# Mutations in a minibinder designed against Neisseria mAFB alternative

The target was mAFB alternative from Neisseria, possibly a single domain of it.

Target sequence: MSLTVDGEMAGGNRPPKSITSNSKADASTQPSLQAQLIGEQISSGHAYNKHVIRQQEFTDLNINSPADFARHIENIVSHPTNMKELPRGRTAYWDDKTGTIVIRDKNSDDGGTAFRPTSGKKYYDDL

Starting minibinder: NLSPRQQRRIRKRILRQQEQIILTFLRNRGRDEEMDRVAEQFDAMFEEIDREDAADGGAPASV

A model of the two together, with the target as the first chain:
């Protein structure tokens, strides 16, 4: 209930809806929306052409469209195996299950990158 | 209306969309050598835009 018009509640007043999963973990709700936006931004940038199409790094995961790539990135950003801050306002997210790294870069023109380094987690550890 | 830097960002976005369409078509037909050649042509265009951006004090391209 983002609508408070009907005097229940509460400043409104009540109840209902959708209200629900949001009310359970407000902080996680915000990161979930942020993770979705990060995935959409990166998947519409250079990384899809480079790592999905040219390098074919994700065929075994059935990532065959920008939407597939966006969901993959969103899942990693929401539930990373590891994450760390990097210089210049970047953030790295590592996913052990798929060997994927996501690097969010708010200062880049397409939001960052995502790929599967051949050196695996060592690439992430050495950042 | 738009600054030169904003115009370059729009040009890069349009070029990425064009590249995506062409590379997807070639990949679906298994034409890997043609795909690599096209990608190199687009890389050259992105590098030129990035050089213009650096001349205006812009950030280097991302990985």
């Amino acid at each position: 209930m983002s609508l408070t018009v009907d005097g229940e509640m509460a400043g409104g007043n009540r109840p209902p809806k959708s209200i629900t999963s949001n009310s359970k973990a407000d902080a996680s709700t915000q990161p979930s929306l942020q993770a979705q936006l990060i995935g959409e931004q990166i998947s519409s940038g250079h990384a899809y052409n480079k790592h999905v199409i040219r390098q074919q790094e994700f065929t075994d995961l059935n990532i065959n469209s920008p939407a597939d790539f966006a969901r993959h990135i969103e899942n990693i950003v929401s539930h990373p195996t590891n994450m760390k801050e990097l210089p210049r306002g970047r953030t790295a997210y590592w996913d052990d299950k798929t060997g994927t790294i996501v690097i969010r870069d708010k200062n880049s023109d397409d939001g960052g990158t995502a790929f599967r380094p051949t050196s695996g987690k060592k690439y992430y550890d050495d950042l | 209306n738009l600054s030169p830097r904003q115009q370059r960002r729009i040009r890069k976005r349009i070029l990425r969309q064009q590249e995506q369409i062409i590379l997807t078509f070639l990949r679906n037909r298994g034409r890997d050598e043609e795909m690599d050649r096209v990608a190199e042509q687009f890389d050259a265009m992105f590098e030129e835009i990035d050089r213009e951006d650096a001349a205006d004090g812009g950030a280097p391209a991302s990985v």

All structures and binding effects described here, however plausible, were computed rather than measured.

1. Applied to the starting binder, R9Q and R27D were predicted to be highly detrimental to binding. In the binder's first helix, Arg9 had rested against target Asp109, and Arg27 against target Ile53 and Gln56. Both replacements only grazed these partners, and the pose shifted. Shorter reach and lost positive charge may both have mattered. The starting design remained the running best, to be replaced only by an improvement.

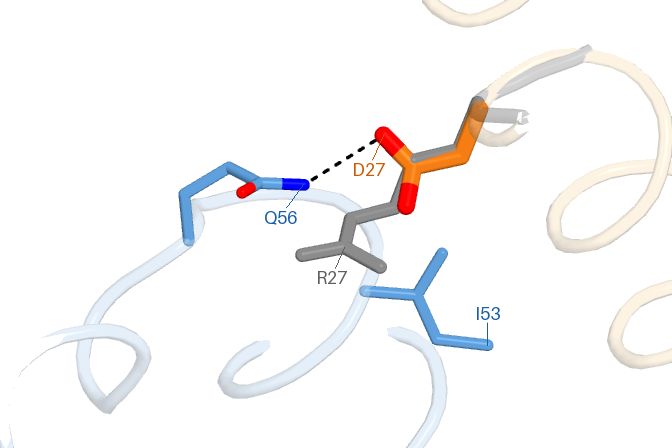
R27D near target Ile53 and Gln56, with the old binder laid onto the new pose (old side chain gray, new orange, target residues blue). Dashes in these pictures mark polar contacts in a single prediction; the text counts only contacts that most of the models share.

2. For T24Y with A39Q, computed binding was much weaker. Binder Thr24 had only brushed target Ile53, while Ala39, in the second helix, had lain against target Arg54. No reliable pose emerged, so crowding by the larger side chains remained a conjecture.

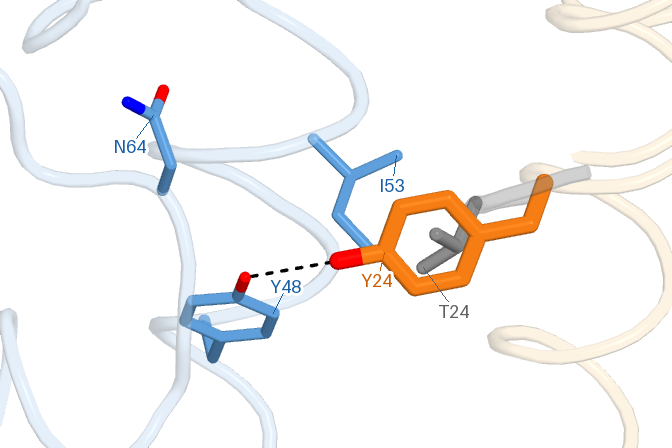
T24Y with target Tyr48, Ile53 and Asn64.

3. When Q20R and A39V were tried, modelled binding dropped. Binder Arg20 kept the glutamine's contact with target Tyr48 and also reached Ile53 and Pro66. Binder Val39 still met target Arg54, but the salt bridge from binder Asp43 to that arginine disappeared, a loss that may have outweighed the extra packing.

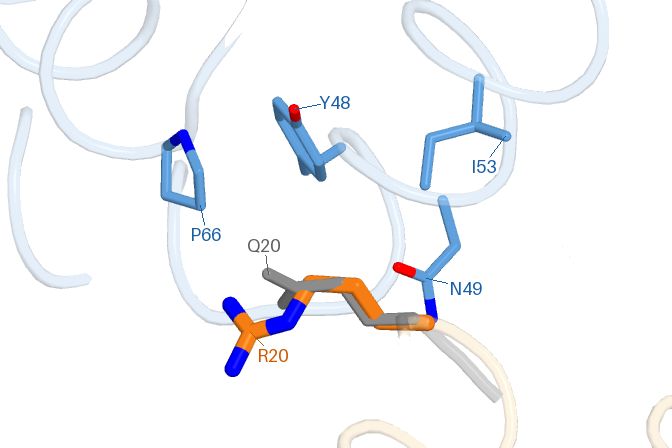
Q20R with target Tyr48, Asn49, Ile53 and Pro66.

4. Following Q41R and A61P, the binder was expected to bind more tightly. Neither position, in the second helix and the C-terminal loop respectively, touched the target steadily before or after, so any effect was probably indirect, perhaps through proline stiffening the loop. Elsewhere, binder Arg27 exchanged packing on target Ile53 for hydrogen bonds to the backbone of Ile53 and Arg54. This variant became the running best.

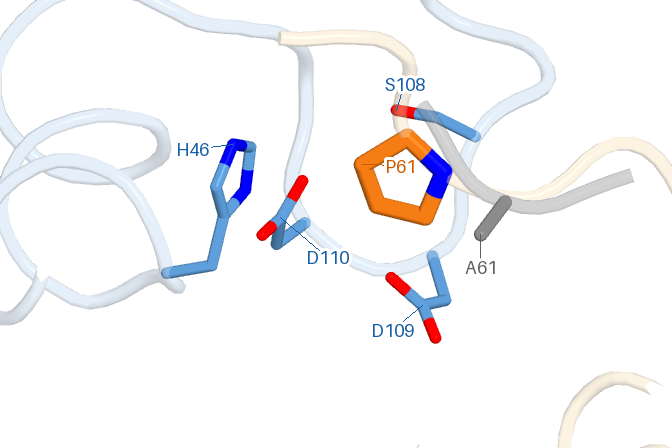
A61P with target His46, Ser108, Asp109 and Asp110.

5. Q18A and V63P were predicted to benefit binding. Binder position 18 made no steady contact in either form. The terminal Pro63 kept the valine's backbone hydrogen bonds to target His46 and Thr113 and its packing on Phe115, and added packing on Thr113. Binder Pro60 settled against target Arg88, and binder Ser62 against target Gly112 and Thr113, suggesting a better-seated tail. Both mutations joined the running best.

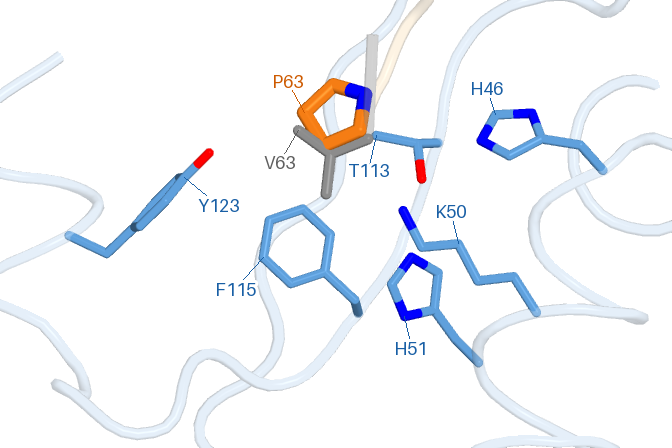
V63P with target His46, Thr113, Phe115 and nearby residues.

6. Computed binding was essentially unaltered by R16F and Q20M. Binder Phe16 lost the arginine's salt bridges to target Asp109 and Asp110, but preserved its packing on Gly45, His46 and Asp110 and its backbone hydrogen bond to Asn49. Binder Met20 lay against target Tyr48 and also Pro66. Nonpolar contact may have offset the lost charge. Neither mutation was kept.

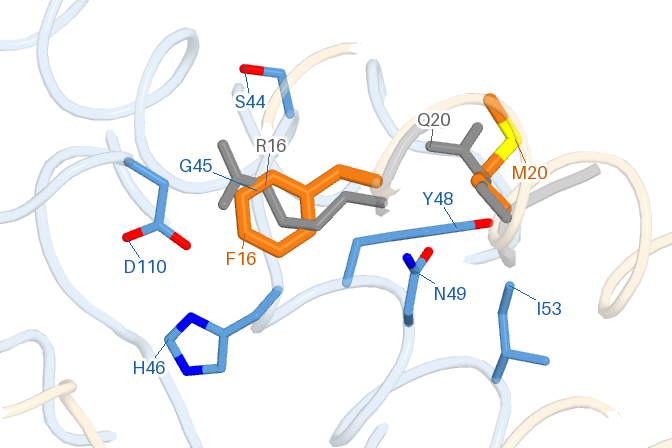
R16F and Q20M with target Gly45, His46, Tyr48, Asn49 and Asp110.

7. With M35F and P63V, binding fell in the model. Binder Phe35 added target Ile53 to the methionine's contact with Arg54. Restoring valine at the binder's terminus, however, removed its packing on target Thr113, and the tail's contacts with target Arg88 and Gly112 also vanished. This fitted a role for Pro63 in seating the tail, without isolating it.

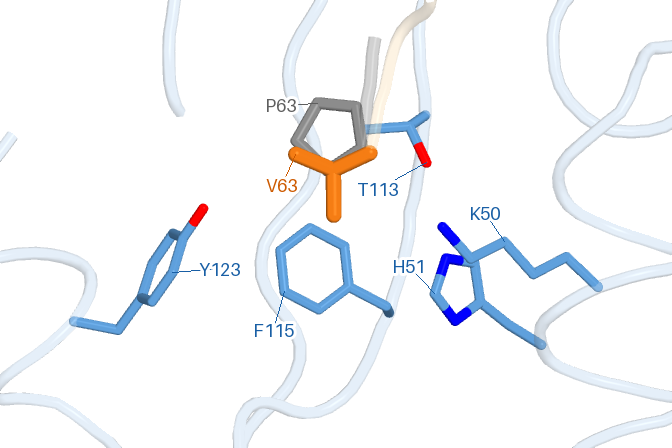
P63V with target Thr113, Phe115 and nearby residues.

8. After K12E and R27F, the binder was expected to bind far less tightly, and it could not be placed with confidence. Binder Lys12 had formed a salt bridge with target Asp109, which glutamate would likely repel. Phenylalanine could not supply the hydrogen bonds that binder Arg27 had donated to the target backbone.

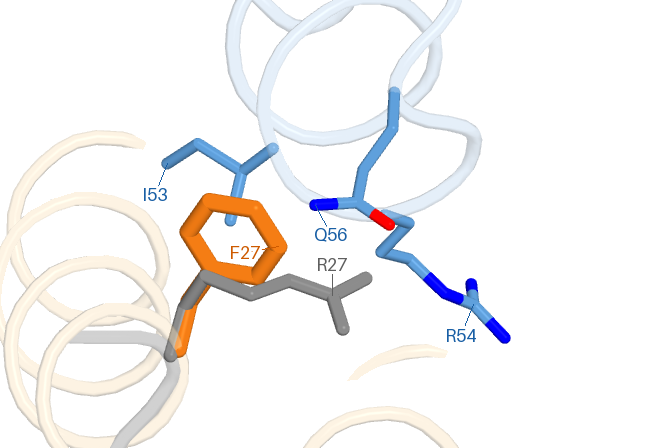
R27F near target Ile53, Arg54 and Gln56, with the variant laid onto the earlier pose.

9. R9K with E19S was predicted to be detrimental. Binder Lys9 still touched target Asp109 but lacked the arginine's hydrogen bond to the backbone of Ser108. Binder Ser19 retained the glutamate's hydrogen bond to target Asn49 but no longer packed against it. Side-chain length and shape thus appeared to matter alongside charge and polarity.

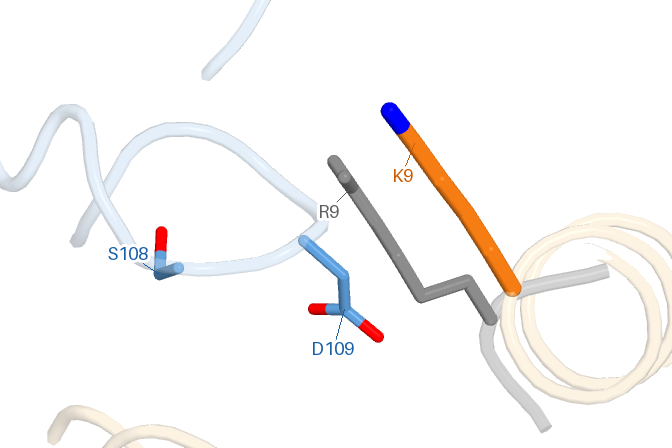
R9K with target Ser108 and Asp109.

10. The computation gave much weaker binding for L23E and S62Q. Binder Leu23 had covered target Ile53 and Arg54, whereas glutamate offered only a salt bridge to Arg54, apparently a poor trade. Binder Gln62 lost the serine's snug fit against target Gly112 and Thr113, and binder Pro60 left target Arg88.

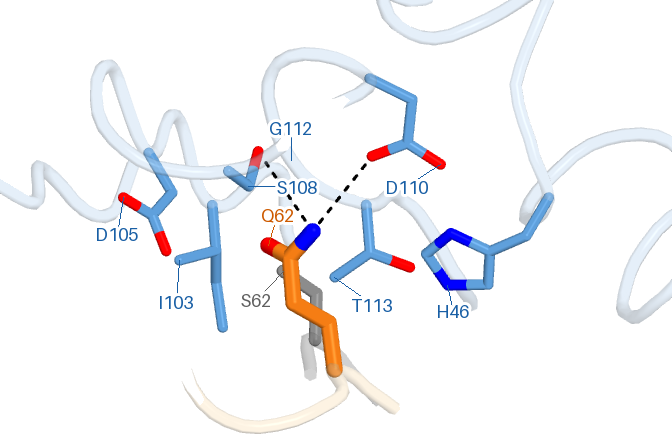
S62Q with target His46, Ile103, Asp105, Gly112 and Thr113.

11. Modelled binding held roughly steady when R16T and D43E were tried. Binder Thr16 kept the packing on target Gly45 and the backbone bond to Asn49 but formed no salt bridges; binder Arg9 instead paired with target Asp109, possibly compensating. Binder Glu43 preserved the aspartate's salt bridge to target Arg54. The running best was unchanged.

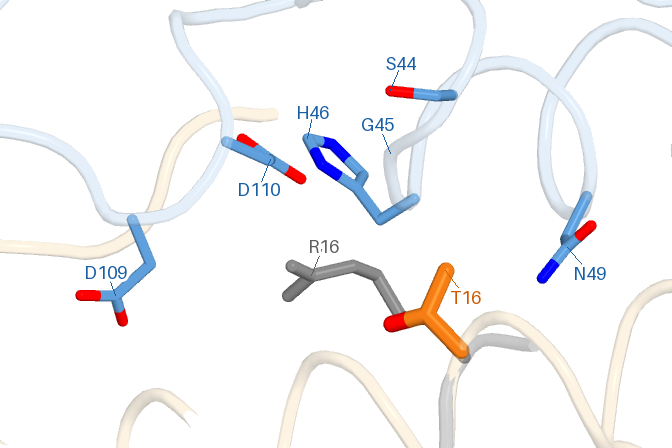
R16T with target Gly45, His46, Asn49, Asp109 and Asp110.

12. With M35H and D43W in place, far weaker binding was expected. Both second-helix positions left target Arg54, and the binder adopted a different pose, with His35 against target Glu40, Pro66 and Ala67, and Trp43 against target Ser44, Gly45 and Asn49. The packing and salt bridge at Arg54 had probably helped hold the original orientation.

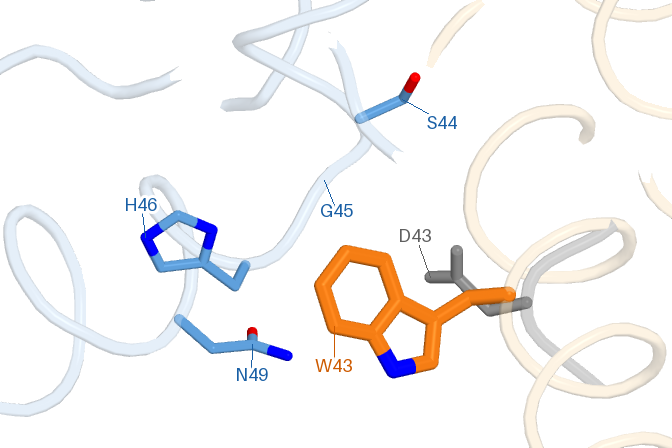
D43W near target Ser44, Gly45, His46 and Asn49, with the old binder laid onto the new pose.

13. L23K and A39D were predicted to be highly detrimental, and yielded no dependable pose. Both put charges where nonpolar binder residues had lain against target Arg54, and in Leu23's case Ile53 too. Lysine might repel the arginine, and either charge could be costly to bury.

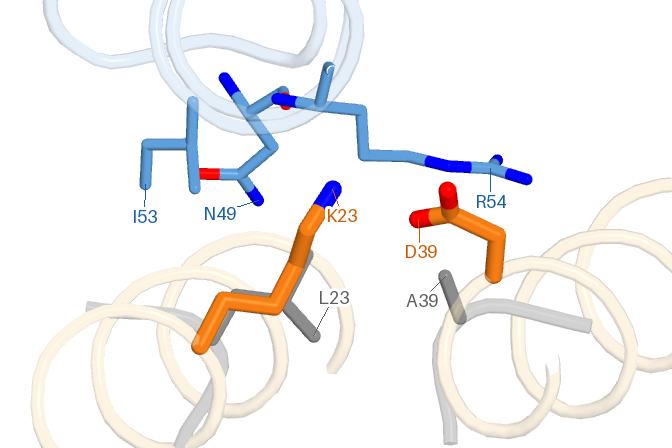
L23K and A39D near target Asn49, Ile53 and Arg54, with the variant laid onto the earlier pose.

14. For D43Q with S62T, computed binding was much weaker. The neutral binder Gln43 lost the salt bridge to target Arg54 and found no steady partner. Binder Thr62 moved from target Gly112 and Thr113 to Asp105 and Ser108, perhaps because its branched side chain fitted poorly. Binder Arg27 also lost its hydrogen bonds to the target backbone.

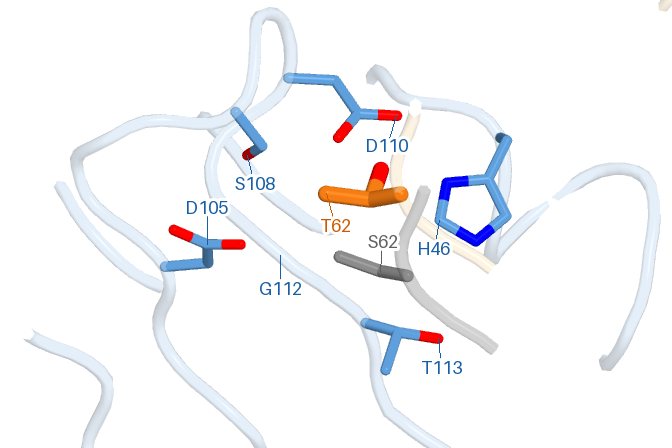
S62T with target Asp105, Ser108, Gly112 and Thr113.

15. When R16E and D43A were tried, modelled binding dropped sharply. Binder Glu16 left target Gly45 and brought a negative charge close to Asp110, formerly a salt-bridge partner. Binder Ala43 no longer engaged target Arg54, and binder Lys12 lost its salt bridge to target Asp109. Charge complementarity seemed to suffer on both helices.

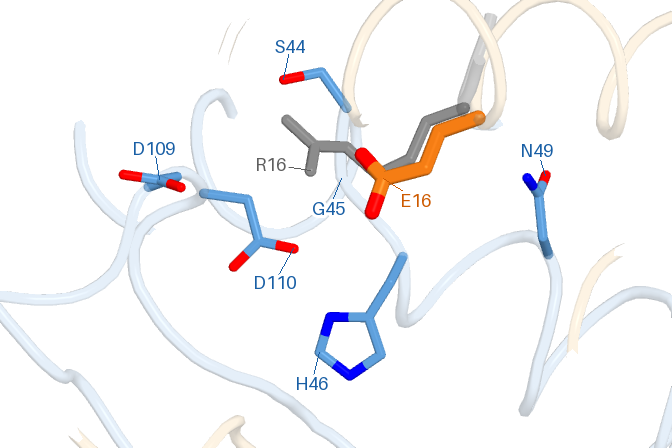
R16E with target Gly45, His46, Asn49, Asp109 and Asp110.

16. Following R16S and P63Y, the binder was expected to bind less tightly. Binder Ser16 hydrogen-bonded to target Asn49 but lost the arginine's packing and salt bridges. Binder Tyr63 touched only target Thr113, giving up Phe115 and the backbone hydrogen bonds, and binder Pro60 and Ser62 lost their packing. The bulky ring may have unseated the tail.

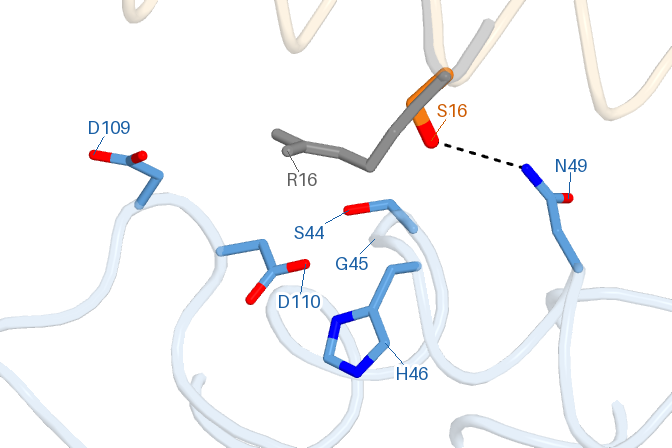
R16S with target Gly45, His46, Asn49, Asp109 and Asp110.

17. K12E and R27Y were predicted to impair binding severely, leaving no credible pose. Tyrosine's hydroxyl did not rescue the combination seen in variant 8. Since both variants placed glutamate at the binder position facing target Asp109, the cost of an aromatic residue at position 27 could not be separated.

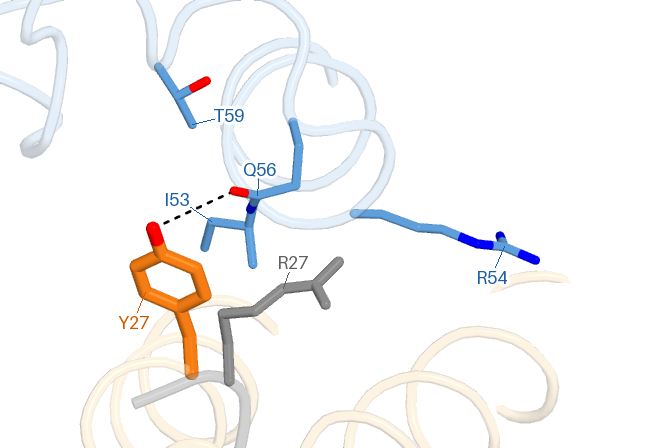
R27Y with target Ile53, Arg54, Gln56 and Thr59.

18. Computed binding was weaker with R16A and T24E. Binder Ala16 retained only the backbone bond to target Asn49. Binder Glu24 gained a hydrogen bond to target Tyr48 and packed against Tyr48 and Ile53, but binder Arg27 lost its bond to the target's Arg54 backbone. The new contacts apparently did not make up for the losses.

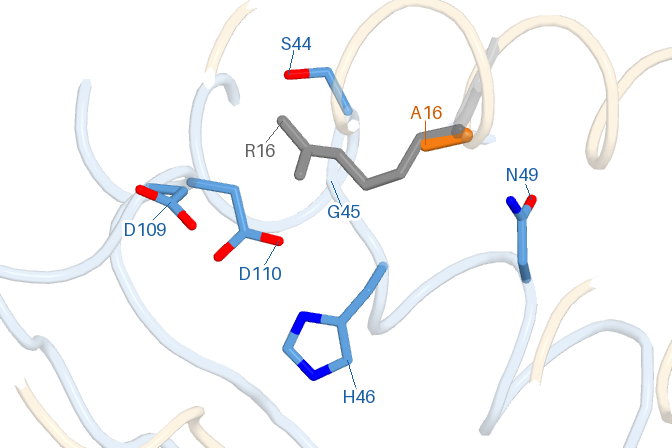
R16A with target Gly45, His46, Asn49, Asp109 and Asp110.

19. With T24F and S62N, binding stayed about level in the model. Binder Phe24, like threonine, only skimmed target Ile53, so bulk at this position was not necessarily harmful. Binder Asn62 stayed against target Gly112 and Thr113 and gained hydrogen bonds to His46 and Asp105, while binder Leu23 and Pro63 lost some packing. Neither mutation was adopted.

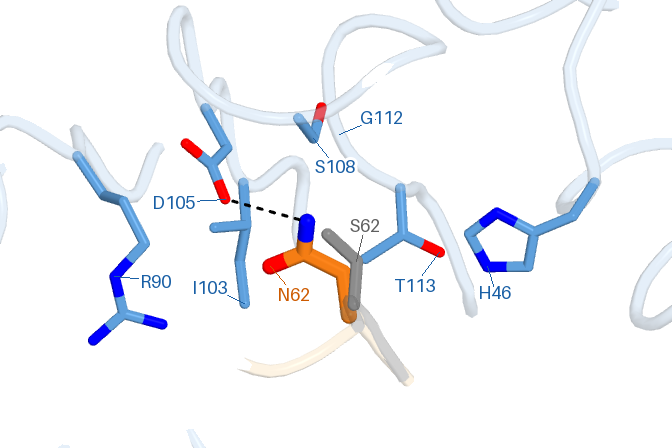
S62N with target His46, Asp105, Gly112 and Thr113.

The best design overall was variant 5, carrying Q18A, Q41R, A61P and V63P. It was predicted to bind far better than the starting design, with a confidently modelled interface.

Final sequence: NLSPRQQRRIRKRILRQAEQIILTFLRNRGRDEEMDRVAERFDAMFEEIDREDAADGGAPPSP

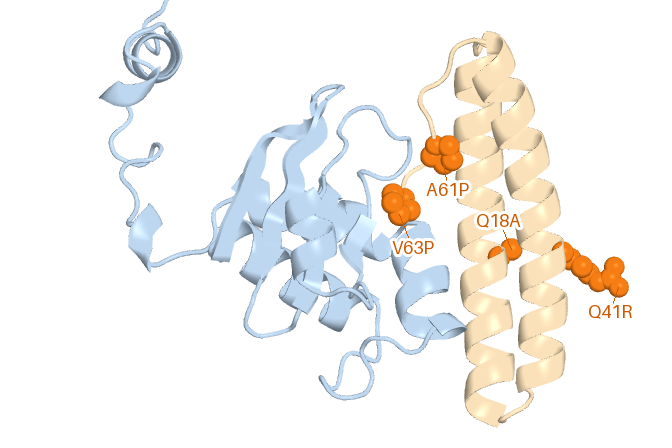
The final complex, with the target pale blue, the binder pale orange and side chains that differ from the start as orange spheres.

Because mutations always came in pairs, the preferences at single positions remained inferences. Facing the target's acidic loop at Asp109 and Asp110, the predictions favored the binder's basic Arg9, Lys12 and Arg16, and disfavored acidic replacements. Position 16 could forgo its charge in the variants with phenylalanine or threonine, which still packed on target Gly45.

Around the target helix bearing Tyr48, Asn49, Ile53 and Arg54, the predictions favored a binder with Glu19 reaching Asn49, glutamine or methionine at 20 against Tyr48, and Arg27 bonding to the backbone. Target Arg54 was best served by nonpolar packing from binder Leu23, Met35 and the small Ala39, together with aspartate or glutamate at 43. Every variant that charged position 23, enlarged 39 or removed the acid at 43 fared worse.

In the binder's tail, the predictions favored Pro60 against target Arg88, proline at 61, serine or asparagine at 62 against target Gly112 and Thr113, and a terminal proline against target Thr113 and Phe115. They argued against substitutions that pulled the tail from this surface, as appeared to happen with glutamine or threonine at 62 and tyrosine at 63.